Sequence edits in a minibinder designed against RecX

The target was the regulatory protein RecX from Solirubrobacterales.

Target sequence: MRRTLGDKRVEPEIVEQVVEELLDGGYLDDARYALRFAEDRRRLDSWGSDRIERRLRALGVEGDRIAAAVAEQNSDDERAAALELLERRFPRLPETPQERDRALGMLVRKGYGLELAYDVLRRRAGVSELD

Starting minibinder sequence: MKEEQKEKLKKIMKELAKEGGVPAKNAMKYLKIFAKALNSGKLEEALAVFIKTGNRLGKPFSEILKIVKEFVKENNLEVDWEKIEKEIEE

All structures and binding effects described here were predicted by computation, and none was measured experimentally.

The first candidate changed binder proline 23 to lysine and ranked worse than the starting design, which served as the parent. Neither sequence could be placed reliably on the target, so no contacts explained the effect of this loop edit.

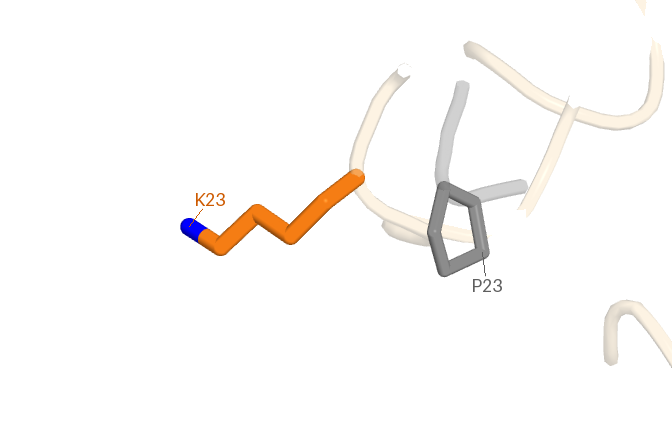
Proline 23 to lysine, with the old binder laid onto the new pose; old side chains are gray, new ones orange and target residues blue, although none is near enough to appear here. Throughout, dashed lines are the polar contacts of just the one model drawn; the text follows the consensus of the predictions, so the two can differ.

Changing lysine 14 to phenylalanine, in the first helix, lowered predicted affinity. An aromatic ring replaced a flexible, charged side chain, but the binding mode remained uncertain.

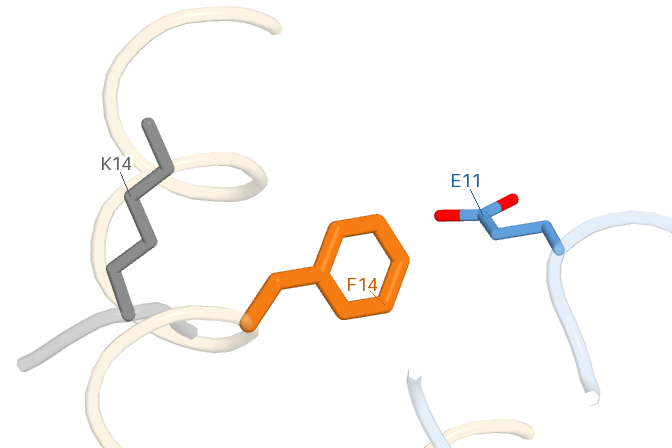
Lysine 14 to phenylalanine near target Glu11, with the old binder laid onto the new pose.

The loop edit valine 22 to histidine ranked worse. Again, the complex was too poorly defined to suggest a cause.

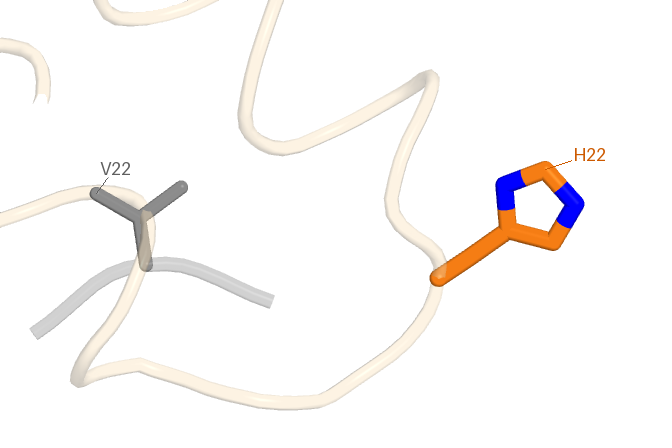
Valine 22 to histidine, with the old binder laid onto the new pose and no target residue close enough to draw.

With alanine 27 changed to phenylalanine in the second helix, predicted affinity was lower. The added hydrophobic bulk did not settle the binder into a definite position.

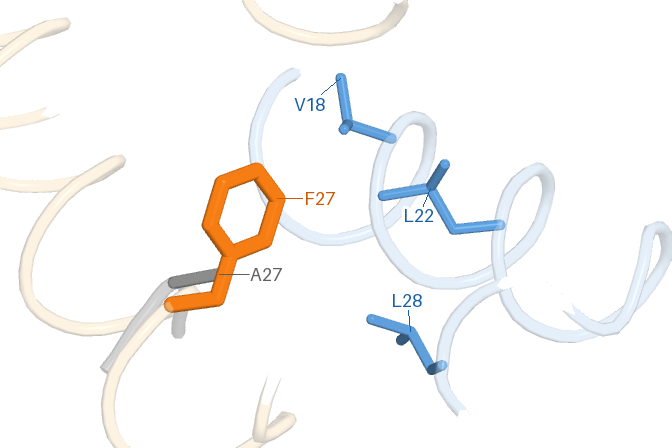
Alanine 27 to phenylalanine, with target Val18, Leu22 and Leu28.

The neighboring edit, methionine 28 to arginine, ranked far better. A credible complex emerged, in which binder Arg28 formed a salt bridge with target Glu16 and lay against both that residue and target Val19. A long aliphatic stem ending in a positive charge probably suited this mixed hydrophobic and acidic patch. This candidate became the parent.

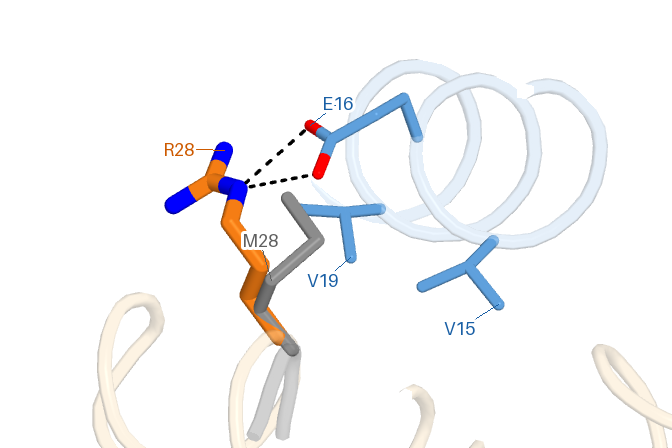
Methionine 28 to arginine, with target Val15, Glu16 and Val19.

In the third helix, changing leucine 57 to alanine left the ranking about the same. The leucine had only grazed target Tyr33 and Leu59, whereas the alanine hydrogen-bonded to that tyrosine through its backbone. The larger side chain appeared dispensable, but the parent was retained.

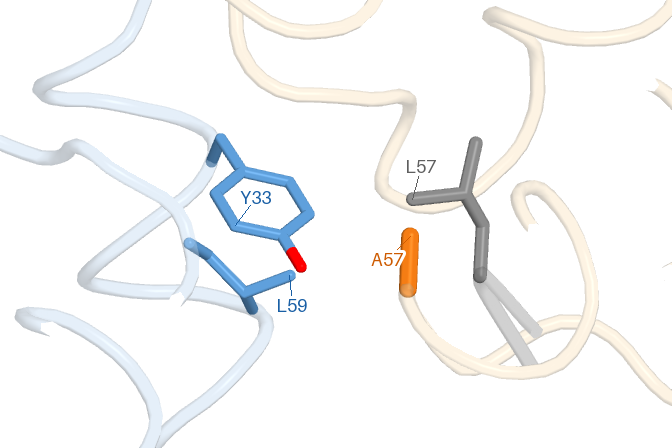
Leucine 57 to alanine, with target Tyr33 and Leu59.

The next candidate combined tyrosine 30 to methionine with leucine 57 to alanine, and its predicted affinity was higher. Binder Ala57 again made its backbone hydrogen bond to target Tyr33, while position 30, in the second helix, had no persistent target contact before or after. Among other shifts, binder Ala17 gained contact with target Tyr27, and binder Lys32 lost a salt bridge to target Glu16. Because Ala57 alone had been neutral, Met30 seemed to contribute, by itself or with Ala57, perhaps by adjusting how the binder's helices fitted together. Both edits were carried forward.

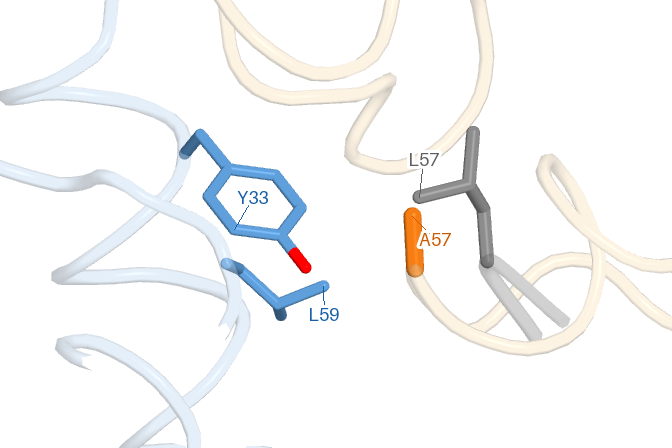
Leucine 57 to alanine in the two-edit candidate, with target Tyr33 and Leu59.

Three simultaneous edits, lysine 6 to arginine, leucine 31 to asparagine and glutamate 78 to valine, ranked worse. In the first helix, binder Arg6 kept the salt bridge to target Glu21 and the contact with target Ile14, and added a hydrogen bond to target Gln17, but no longer reached target Val18. In the second helix, binder Asn31 also lost that valine, although it stayed against target Val15 and hydrogen-bonded to its backbone. Binder Val78, in a loop, gave up the glutamate's contacts with target Met1, Arg2 and Arg3. Poorer hydrophobic coverage of target Val18 was a plausible cause, but no edit was tested alone.

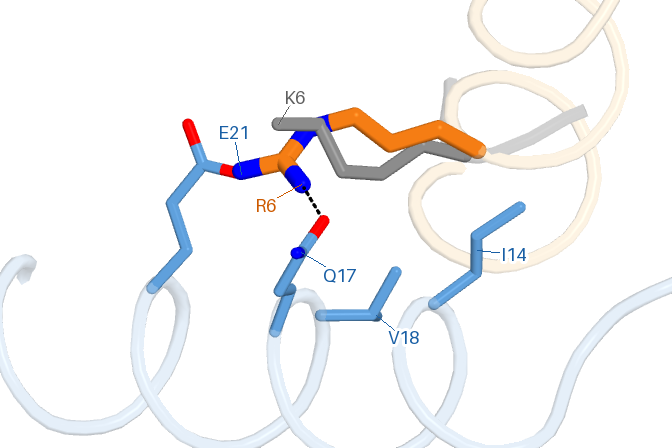
Lysine 6 to arginine, with target Ile14, Gln17, Val18 and Glu21.

Predicted affinity was essentially unchanged by lysine 25 to glutamate together with leucine 43 to isoleucine. Binder position 25, in the second helix, rested against target Gly60 with either charge. In the third helix, position 43 exchanged packing against target Arg3 for a marginal contact with target Arg2, and binder Glu44 lost its salt bridge to target Arg3. These interactions near the target's amino terminus apparently mattered little, and the edits were not kept.

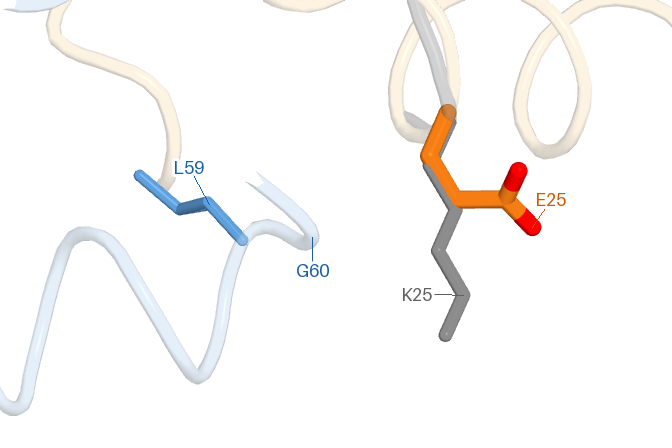
Lysine 25 to glutamate, with target Leu59 and Gly60.

Pairing glutamate 19 to alanine with glutamate 44 to methionine lowered predicted affinity. Binder loop position 19 lost a faint contact with target Arg36, and position 44 lost the salt bridge to target Arg3. Removing two acidic groups near arginines may have been unfavorable, although the same bridge had disappeared without penalty in the preceding candidate. Binder Lys14 also lost contact with target Leu22, so the cause remained unresolved.

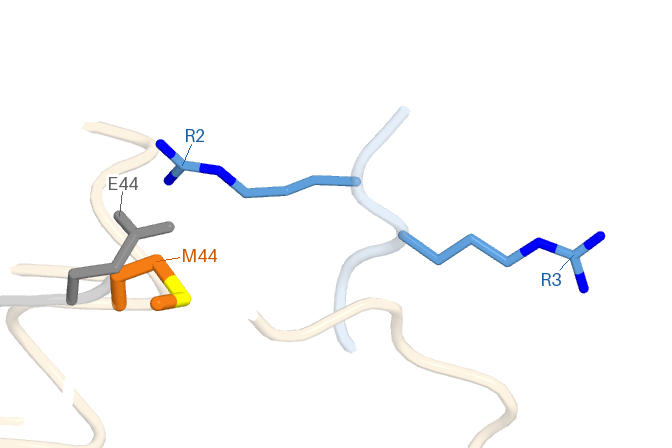
Glutamate 44 to methionine, with target Arg2 and Arg3.

Alanine 24 to glutamate, at the start of the second helix, ranked far worse. The parent's alanine had formed a backbone hydrogen bond to target Asp30, whereas the edited binder could no longer be positioned with confidence. A larger, negatively charged side chain beside that aspartate probably introduced repulsion, and possibly crowding.

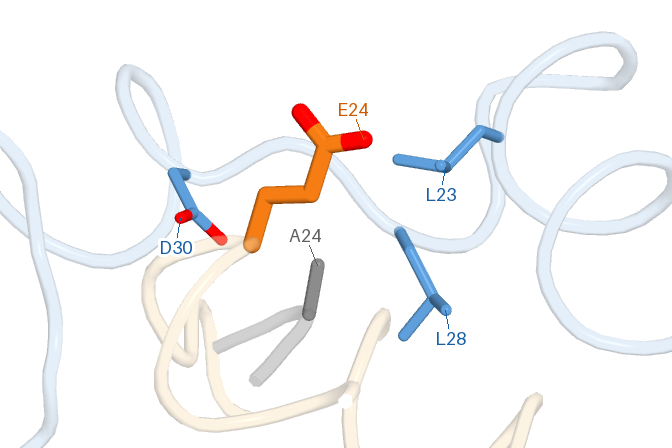
Alanine 24 to glutamate, laid onto the parent's pose, with target Leu23, Leu28 and Asp30.

A candidate carrying glutamate 19 to aspartate, asparagine 26 to valine and arginine 28 to lysine ranked better. Binder Asp19 remained in only glancing contact with target Arg36. In the second helix, binder Val26 packed against target Leu59, which the asparagine had merely brushed. Binder Lys28 preserved the salt bridge to target Glu16 and lay against it and target Val19, while binder Ala24 gained contact with target Leu23. Matching a hydrophobic valine to a leucine was a reasonable explanation, although the three contributions could not be separated. All three edits passed into the new parent.

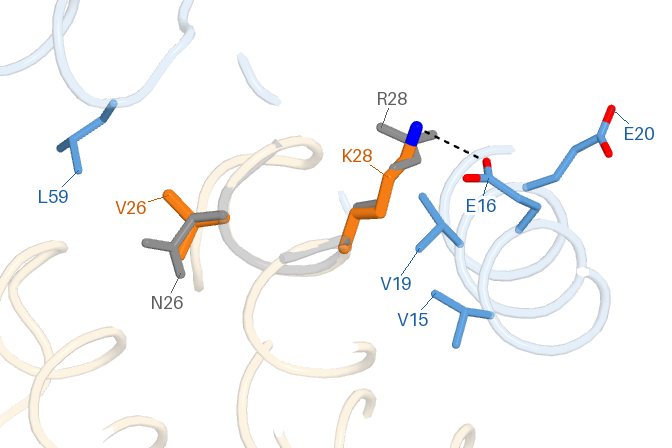
Arginine 28 to lysine and asparagine 26 to valine, with target Val15, Glu16, Val19, Glu20 and Leu59.

When isoleucine 12 to serine, alanine 24 to lysine and lysine 25 to phenylalanine were combined, predicted affinity was lower. Binder Lys24 retained the alanine's contacts and added target Val19, and binder Phe25 lay more fully against target Leu59 and Gly60. However, binder Lys14, Lys28 and Leu38 lost packing against target Leu22, Glu16 and Leu5, respectively. Position 12 made no lasting target contact in either form, but a serine there may have weakened the first helix or its packing within the binder. The decline could not be assigned to one edit.

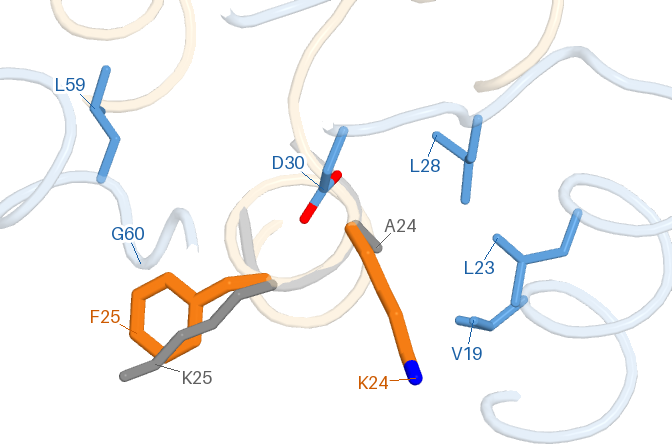
Alanine 24 to lysine and lysine 25 to phenylalanine, with target Val19, Leu23, Leu28, Asp30, Leu59 and Gly60.

Asparagine 39 to aspartate, late in the second helix, ranked about level with the parent. The aspartate stayed against target Arg9 but lost both the packing with target Val10 and the hydrogen bond to its backbone, suggesting that neither was essential. The edit was not adopted.

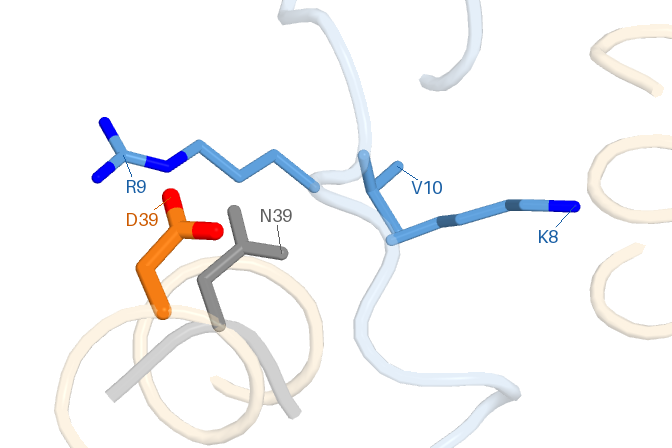
Asparagine 39 to aspartate, with target Lys8, Arg9 and Val10.

Changing arginine 56 to lysine in the third helix made no appreciable difference to predicted affinity. Both side chains only skimmed target Arg55 and Leu59, consistent with a conservative exchange at the rim of the interface. The parent stayed as it was.

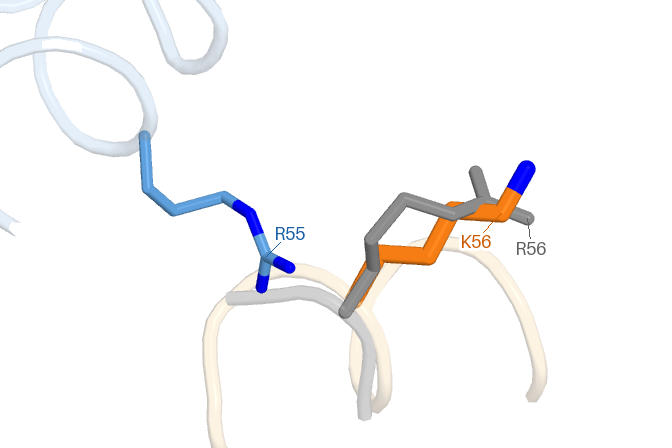
Arginine 56 to lysine, with target Arg55.

Applied together, asparagine 39 to aspartate and arginine 56 to lysine also ranked about the same. Binder Asp39 now had no consistent target contact, binder Lys56 remained peripheral, and binder Lys6 lost contact with target Val18. The pair offered no joint benefit and was not retained.

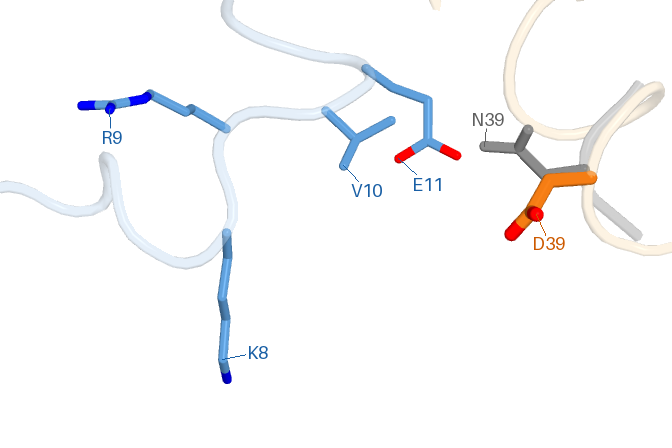
Asparagine 39 to aspartate in the two-edit candidate, with target Lys8, Arg9, Val10 and Glu11.

The best design overall was the twelfth candidate, which ranked far better than the starting design and had a confidently predicted interface. Its net edits were glutamate 19 to aspartate, asparagine 26 to valine, methionine 28 to lysine, tyrosine 30 to methionine and leucine 57 to alanine.

Final sequence: MKEEQKEKLKKIMKELAKDGGVPAKVAKKMLKIFAKALNSGKLEEALAVFIKTGNRAGKPFSEILKIVKEFVKENNLEVDWEKIEKEIEE

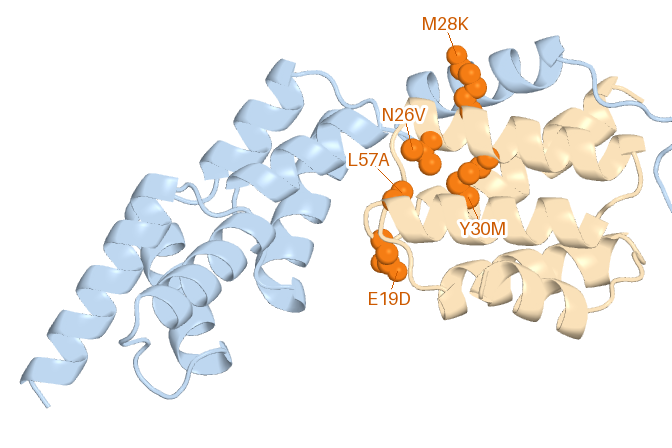
The final complex, with the target pale blue, the binder pale orange and side chains that differ from the start shown as orange spheres.

Taken together, the predictions favored a binder whose first two helices covered a hydrophobic stretch of RecX and offered positive charges to the glutamates beside it. The clearest preference was for a long, basic side chain, arginine or lysine, at binder position 28, facing target Glu16 and Val19. In the final model, binder Lys6 and Lys10 similarly paired with target Glu21. Nonpolar binder residues Met13, Ala17, Val26, Ala27, Leu31, Ala35 and Leu38 met target Leu22, Tyr27, Leu59, Leu28, Val18, Val10 and Leu5, respectively, although their individual contributions were not established.

The predictions also favored alanine at binder position 24, where the backbone bonded to target Asp30, and methionine at 30 combined with alanine at 57. Binder positions 39 and 56 tolerated similarly shaped replacements. The edit most clearly to avoid was glutamate at position 24. Phenylalanine at 14 or 27, histidine at 22 and lysine at 23 were disfavored in the starting design, and combined edits argued more tentatively against polar residues at 12 or 31 and against removing both acidic side chains at 19 and 44.